Biochemist: The target is the endoribonuclease YbeY from a Candidatus Fermentithermobacillaceae bacterium, with this sequence: MSDLAVELVCMCLEREGRGDRRWEVSVLFTSDAFIAELNREYRGIDGPTDVLSFALSEGEDSGFNEIEGMPDVLGDIVISLDTARAQARSAGKTLEEEIGLLLTHGTLHLLGYDHDTPPKEAAMWGRQDEILSAHFSGKRT

The starting design is an 80-residue minibinder: PNVLAFLRVPLPDDPEIWREVKEAAREFGREFYEENGDLSLDDDDQEAFLRQLIDRGLMREDADPDDPDDRNFVGIYVFP

Computed backbone of the complex, before any changes:
């Protein structure tokens, strides 16, 4: 899981023109119970979800702007392995493929993508497909 | 690459611990950078960070890396 996270987050940053600075990203692989607590606290929604993203750059610049050369915090990606396993099984995908989708989706959200309109949704999903295809093309036979 | 590695830090089921671990990783990275001028951590550096978390009670002691249901692992990555 760690190699997958590093590769996909790095690809997202490079392809989105953000490779000119150092970024800190945290990735939490957790349970439905844990992510449901976060979903309720931060989104006001009861129940689990597959992925949550918490962008830190918009609301807090403390700590990392004080030391030149240290990375800025981009944010956090939180993934429920319970939901990911169920979704992979239902879609006939490997867990790695499903986690890769969720990582890419979460990272693009941290970079400012959203899907609140049909054109933005299409743009985000198109970018996800490009990144996932590039990553997994060497792993499919 | 300057990666503050994926350490597979097993967390208790407590979002406040998650926040504390993230803050501890930032402190560790800052201190490492001030000492070394980069963030190129080797295995011994990562083990030192894990020992710090253990000393502070921020890791689950009963984690089993072979358990397929063992969850609540956080990794913190710094990209060049």
């Amino acid at each position: 899981m760690s190699d997958l996270a590093v590769e996909l987050v790095c690809m997202c940053l490079e392809r989105e023109g953000r490779g000119d600075r150092r970024w800190e990203v945290s990735v939490l692989f957790t349970s439905d119970a844990f992510i449901a607590e976060l979903n309720r606290e931060y989104r006001g929604i009861d129940g689990p979800t597959d992925v949550l993203s918490f962008a830190l750059s918009e609301g807090e610049d403390s700590g990392f702007n004080e030391i030149e050369g240290m990375p800025d915090v981009l944010g956090d990606i939180v993934i429920s392995l319970d939901t990911a396993r169920a979704q992979a099984r239902s879609a006939g995908k490997t867990l790695e493929e499903e986690i890769g989708l969720l990582l890419t989706h979460g990272t693009l959200h941290l970079l400012g993508y959203d899907h609140d309109t049909p054109p933005k949704e299409a743009a985000m999903w198109g970018r996800q497909d490009e990144i996932l295809s590039a990553h997994f093309s060497g792993k499919r036979t | 690459p300057n990666v503050l590695a994926f350490l597979r830090v097993p967390l208790p089921d407590d979002p406040e611990i998650w926040r504390e671990v993230k803050e501890a990783a930032r402190e560790f990275g800052r201190e490492f950078y001030e000492e070394n001028g980069d963030l190129s951590l080797d295995d011994d550096d990562q083990e030192a960070f894990l020992r710090q978390l253990i000393d502070r009670g921020l890791m689950r002691e009963d984690a089993d890396p072979d358990d397929p249901d063992d969850r609540n692992f956080v990794g913190i990555y710094v990209f060049p």

Where does it sit?

Structural biologist: All structures and binding outcomes here are computed, not measured. A binder strand pairs with the target's strand from Trp23 to Phe29, beside the target's first helix. A binder helix sets Trp18 among the target's Leu28, Phe34, Leu38 and Phe54, then runs toward the target loop carrying Ile67 and Met70. Each variant alters the baseline, the best binder so far.

Biochemist: What happens with Leu11 to Val, Tyr33 to Asp and Ile76 to Val?

Structural biologist: Predicted binding is far weaker. In the baseline, Tyr33 lies against the target's Ile67, Gly69 and Met70, Ile76 meets target Glu24, and Leu11 grazes target Leu28. The variant cannot be placed reliably, so it is only an inference that trading the ring for a small charged group hurts.

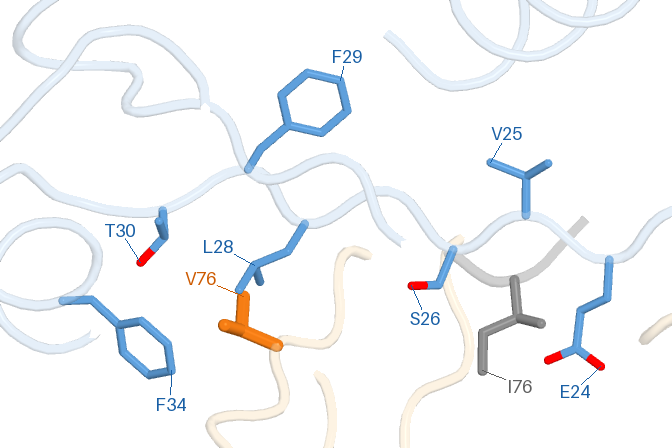
Ile76 to Val is overlaid on the earlier pose near target Glu24, Val25 and Ser26, with the old side chain gray, the new orange and target residues blue. The close-ups each come from a single predicted structure, whose polar contacts are dashed; some don't hold up in repeat predictions, and the text doesn't count them.

Biochemist: And Asp13 to Met, Val78 to Met and Phe79 to Asp?

Structural biologist: Computed binding goes down. Phe79 occupies a hydrophobic patch formed by the target's Val6, Val9, Cys10, Leu13 and Val25, whereas Asp79 forms a salt bridge with target Arg22. Met78 takes over part of the patch and the backbone hydrogen bond to target Trp23, and Met13 rests on target Phe34. These gains probably fail to repay the lost aromatic burial.

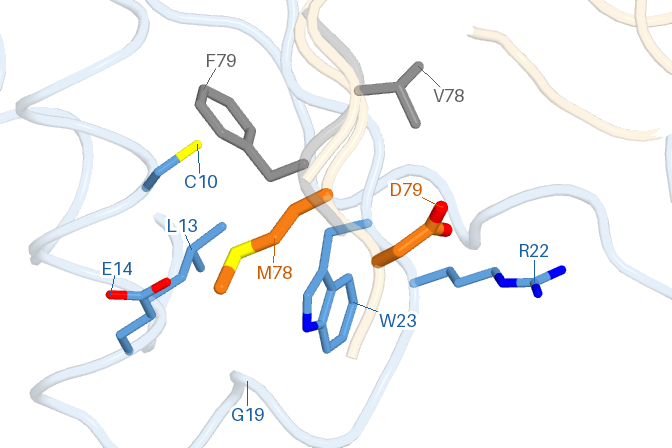
Phe79 to Asp and Val78 to Met appear near target Cys10, Leu13, Arg22 and Trp23, with the old binder overlaid on the new pose.

Biochemist: What about Asp13 to Ile, Arg19 to His and Ile76 to Thr?

Structural biologist: They are expected to reduce affinity. The shorter histidine loses Arg19's salt bridge to target Glu41 and hydrogen bond to target Tyr42, a plausible cost. Ile13 contacts target Phe34 and Thr76 still meets target Glu24, but the binder's Asn72 loses its backbone bond to target Phe29.

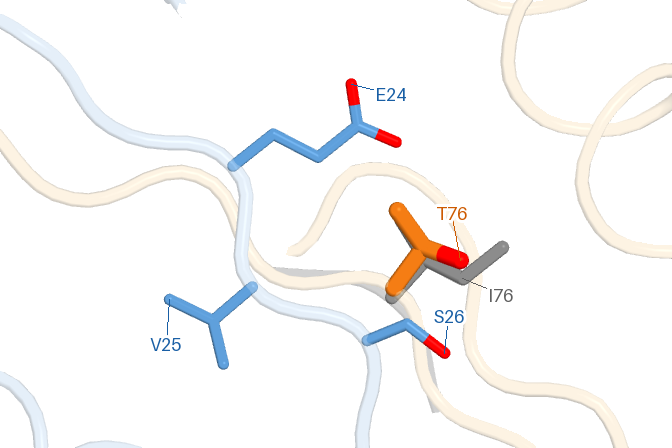
Ile76 to Thr is shown beside target Glu24, Val25 and Ser26.

Biochemist: How do Asn2 to Phe and Asp14 to Val fare?

Structural biologist: The modelled interface deteriorates. Before and after, position 2 has no lasting target contact and position 14 only brushes target Phe34, so local contacts do not explain it. Elsewhere, target Phe29 gains contact with the binder's Phe73 but loses its backbone bond to Asn72.

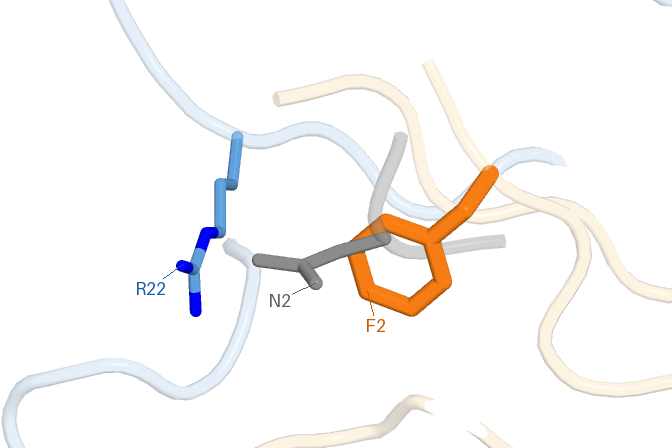
Asn2 to Phe is drawn with target Arg22.

Biochemist: And Pro12 to Leu, Tyr33 to His and Phe79 to Thr?

Structural biologist: Computed binding drops sharply, and no dependable pose emerges. Pro12 hardly reaches target Phe34, but Tyr33 and Phe79 cover separate hydrophobic surfaces. Shrinking both probably removes too much nonpolar contact.

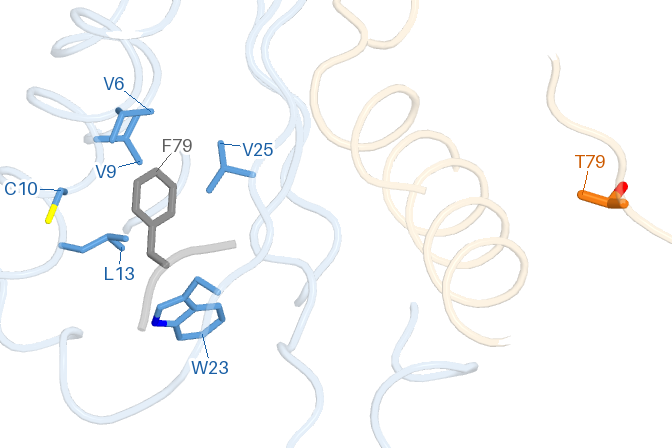
Phe79 to Thr is overlaid on the earlier pose among target Val6, Val9, Cys10 and Leu13.

Biochemist: What do Arg71 to Pro, Asn72 to Leu and Gly75 to Thr do?

Structural biologist: The modelled interface improves, and this variant becomes the baseline. Pro71 keeps contact with target Thr30, giving up a salt bridge to target Asp82 but also removing a positive charge near target Arg85. Leu72 loses a hydrogen bond to Thr30 while keeping the backbone bond to target Phe29. Thr75 lies against target Glu24, whereas glycine bonds to the backbone of target Val27.

The strand pairing also shifts by one residue. The binder's Ile76 now bonds to target Val25 and faces the target's Ala5, Val6 and Val9, while its Val78 bonds to target Trp23. This arrangement may suit the strand better, though no single replacement can be credited.

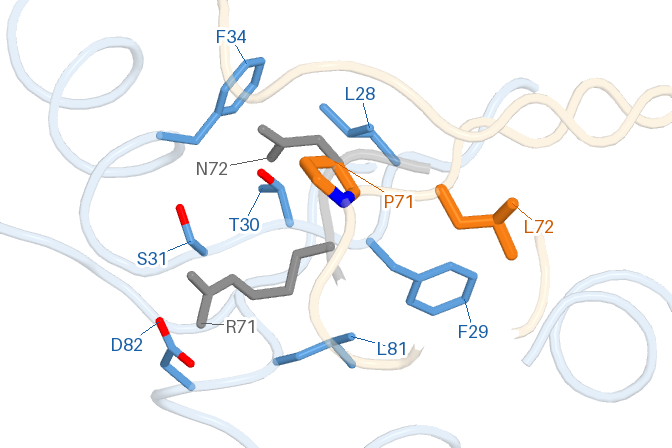
Arg71 to Pro and Asn72 to Leu are shown near target Phe29, Thr30 and Asp82.

Biochemist: What about Phe6 to Tyr, Tyr33 to Arg and Ile76 to Leu?

Structural biologist: Predicted binding is weaker. Leu76 preserves isoleucine's contacts, but Tyr6 loses phenylalanine's contact with target Val6. Arg33 bonds to the backbone of target Gly69, yet leaves target Ile67 and approaches target Arg22. Lost nonpolar contact and charge repulsion may both contribute.

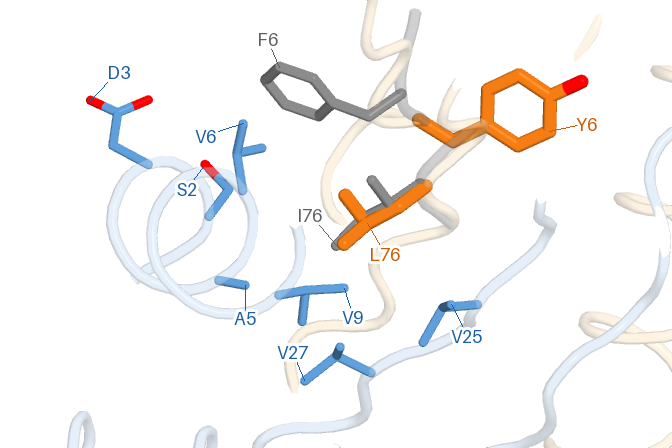
Ile76 to Leu and Phe6 to Tyr appear with target Ala5, Val6, Val9 and Val25.

Biochemist: And Phe6 to Ser, Asp13 to Ser and Arg26 to Val?

Structural biologist: That combination is predicted to impair binding. Ser6 does not reach target Val6, and Ser13 lacks aspartate's hydrogen bond to target Ser31. Val26 finds target Phe64 but cannot replace arginine's salt bridges to the target's Glu24 and Asp76. The binder's Arg19 also loses its bridge to target Glu41, so poorer charge pairing is a likely factor.

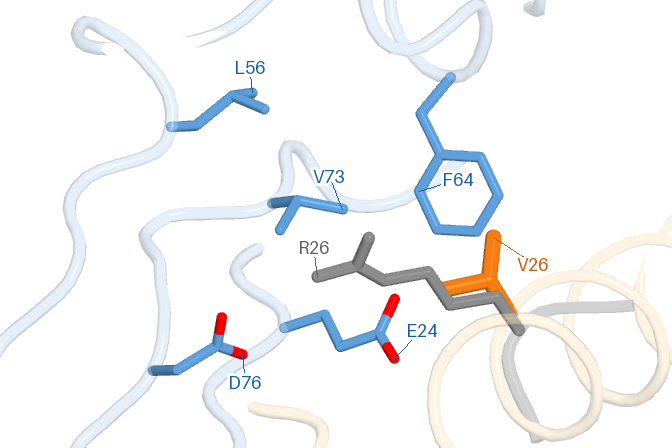
Arg26 to Val is shown among target Glu24, Phe64, Val73 and Asp76.

Biochemist: How about Pro1 to Ser, Arg30 to Glu and Val78 to Ile?

Structural biologist: Computed binding goes up, and all three enter the baseline. Ile78 keeps valine's contacts with the target's Cys10 and Leu13, and now rests against target Trp23 as well as bonding to its backbone. Glu30 touches target Met70 in addition to Ile67, while Ser1 eases away from target Glu14. Fuller hydrophobic coverage may explain the gain.

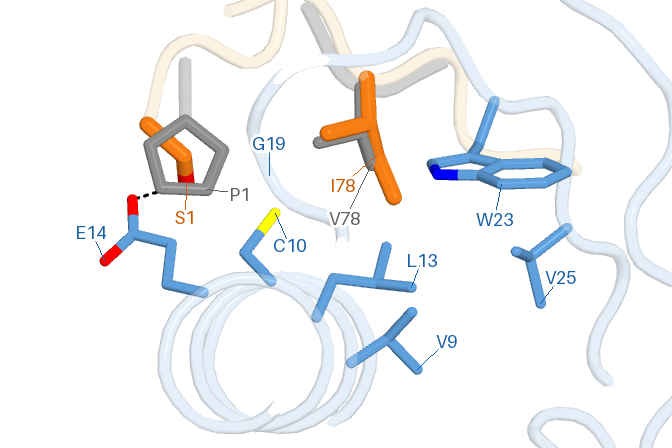
Val78 to Ile and Pro1 to Ser are drawn with target Cys10, Leu13, Glu14 and Trp23.

Biochemist: What follows from Asp13 to Trp, Asp14 to Arg and Pro68 to Phe?

Structural biologist: The modelled interface deteriorates badly. Trp13 meets target Leu28 instead of Ser31 and Phe34, and position 14 stays marginal. Phe68 loses proline's backbone hydrogen bond to target Arg85. The binder's Phe6 and Arg8 also leave the target's first helix, suggesting that the added bulk disturbs the wider fit.

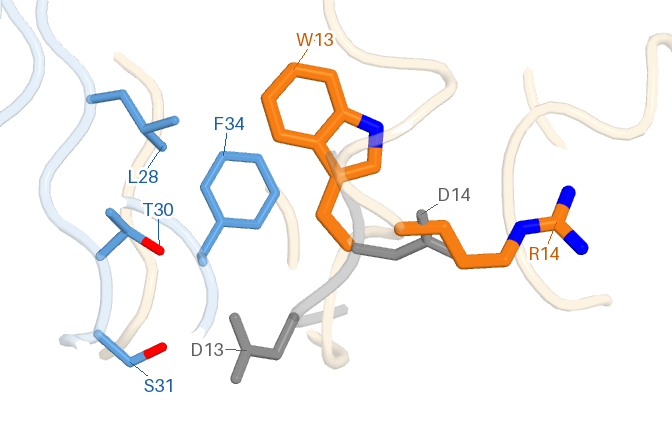
Asp13 to Trp and Asp14 to Arg appear near target Leu28, Ser31 and Phe34.

Biochemist: And Pro68 to Ala, Leu72 to Phe and Ile78 to Arg?

Structural biologist: They are expected to reduce affinity. Phe72 adds contact with the target's Met1 and Phe29, and Arg78 gains a salt bridge to target Glu14. However, Arg78 keeps only the backbone bond at target Trp23, Ala68 lacks the bond to target Arg85, and the binder's Phe6 leaves target Val6. These losses apparently weigh more.

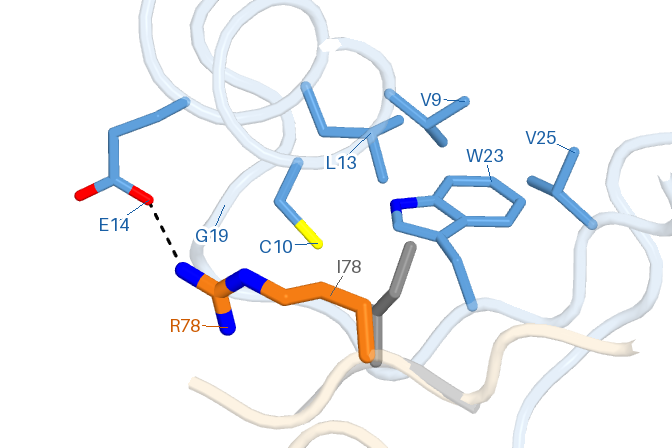
Ile78 to Arg is shown beside target Cys10, Leu13, Glu14 and Trp23.

Biochemist: What if Ile78 to Arg comes with Lys22 to Leu and Glu34 to Ala?

Structural biologist: Computed binding goes down. Arg78 again bridges to target Glu14 and also bonds to the backbone of target Gly19, but no longer rests against target Trp23. Leu22 forfeits lysine's salt bridge to target Asp76, and Ala34 falls short of target Ile67. Any of these losses could matter.

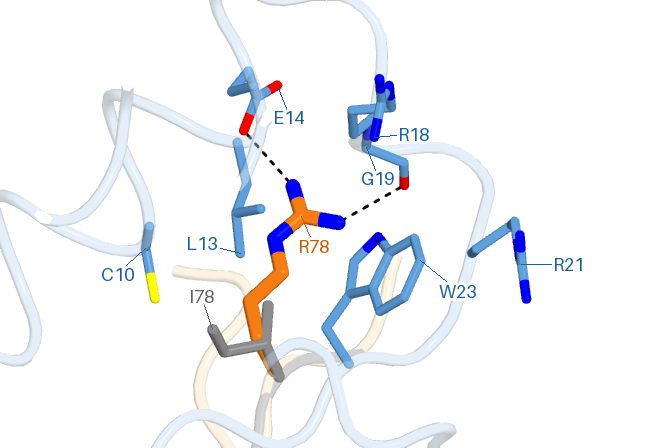
Ile78 to Arg is drawn with target Glu14, Gly19 and Trp23.

Biochemist: How do Tyr33 to Trp, Val74 to Phe and Tyr77 to Trp fare?

Structural biologist: Predicted binding is essentially unchanged, so the baseline stays. Trp33 still covers the target's Gly69 and Met70, trading Ile67 for a bond to the backbone of Glu68. Phe74 adds contact with target Val27 and Phe29, and Trp77 bonds to target Glu24 and reaches Pro71. The binder's Arg8 and Ile78 lose some contact, perhaps cancelling those gains.

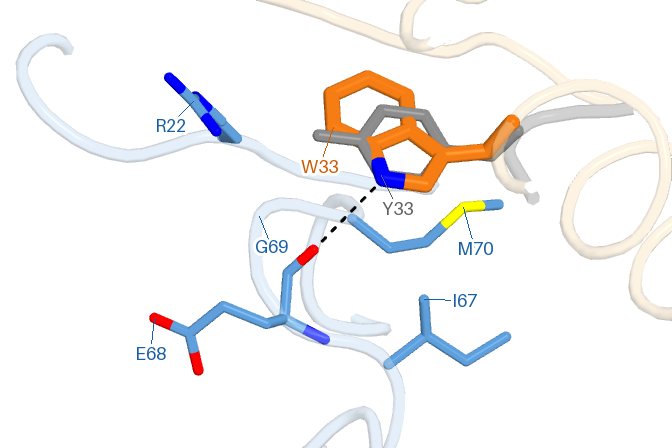
Tyr33 to Trp appears beside target Ile67, Glu68, Gly69 and Met70.

Biochemist: And Arg26 to Ile, Gly29 to Ile and Tyr33 to Asn?

Structural biologist: This variant is predicted to impair binding. Ile29 gains contact with target Met70, but Asn33 retains only Met70 of tyrosine's partners, and Ile26 loses target Val73. The binder's Glu34 and Leu39 also release this target loop, which suggests that a large ring at position 33 helps hold it.

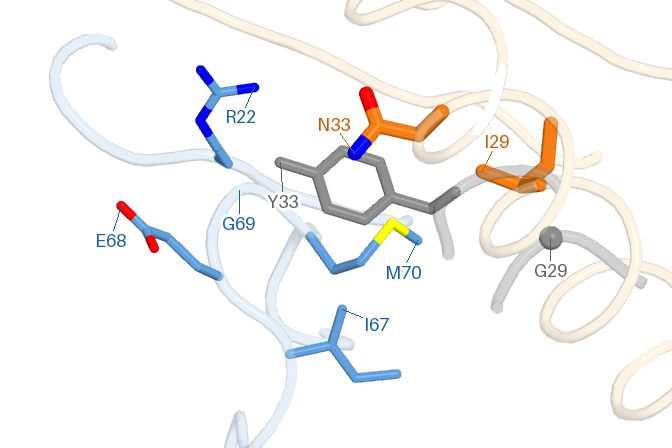
Tyr33 to Asn and Gly29 to Ile are shown with target Ile67, Gly69 and Met70.

Biochemist: What about Pro68 to Lys and Phe73 to Leu?

Structural biologist: Predicted binding is stronger, and both are carried forward. Leu73 lies against target Leu28, whereas phenylalanine meets target Ser26, so the nonpolar match is plausibly better. Lys68 only skims target Arg85, losing the backbone bond, while the binder's Tyr33 gains a bond to the backbone of target Gly69. The two replacements' effects cannot be separated.

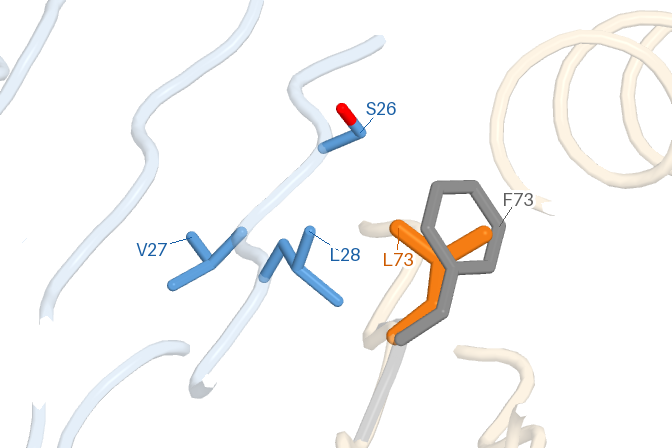
Phe73 to Leu is drawn with target Ser26, Val27 and Leu28.

Biochemist: And Phe6 to Val with Asp13 to Val?

Structural biologist: Computed binding falls steeply. Valine at binder position 6 loses the ring's contact with target Val6 and merely grazes target Ser2, while the binder's Leu4 leaves target Cys10. Val13 still meets target Phe34. A looser hold on the target's first helix seems likely, although removing aspartate's charge may also matter.

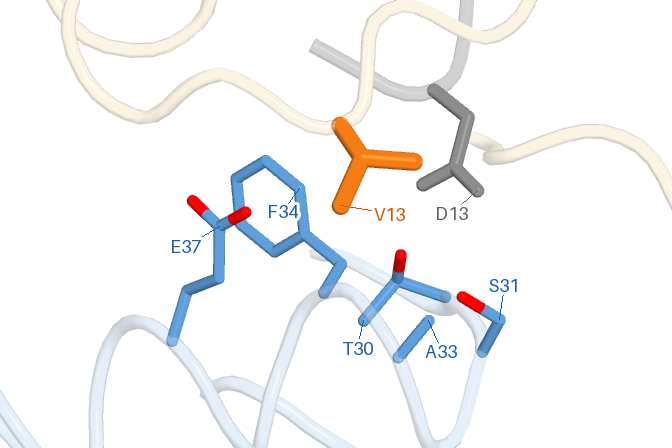
Asp13 to Val is shown near target Ser31, Phe34 and Glu37.

Biochemist: Which design is best overall?

Structural biologist: The one combining Ser1, Glu30, Lys68, Pro71, Leu72, Leu73, Thr75 and Ile78, whose predicted binding is far stronger than the starting design's, with a confidently modelled interface. Its sequence is: SNVLAFLRVPLPDDPEIWREVKEAAREFGEEFYEENGDLSLDDDDQEAFLRQLIDRGLMREDADPDDKDDPLLVTIYIFP

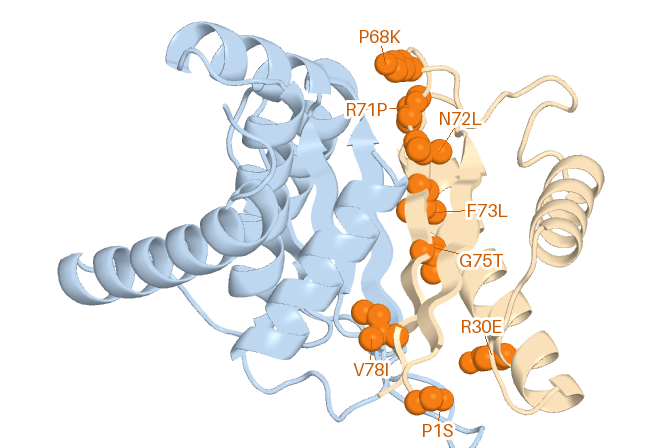
The final complex has the target in pale blue and the binder in pale orange, with side chains that differ from the start as orange spheres.

Biochemist: What does this target want from a binder?

Structural biologist: The predictions favor a strand whose positions 72, 74, 76 and 78 pair with the backbone of the target's Phe29, Val27, Val25 and Trp23. Aliphatic side chains suit it, with Leu73 on target Leu28, Ile76 against the target's first helix and Ile78 at target Trp23. The binder's Leu4 and Phe6 add nonpolar cover on that helix.

On the binder's own helix, they favor a large aromatic at position 33 and positive side chains at 19, 22 and 26, facing the target's Glu41, Asp76 and Glu24. Trp18 fills a broad hydrophobic site, though no variant tests it.

They disfavor variants that shrink or charge position 33, remove those salt bridges, put arginine at 78, or replace Phe6 or Asp13. Because these replacements always come with others, each warning remains an inference.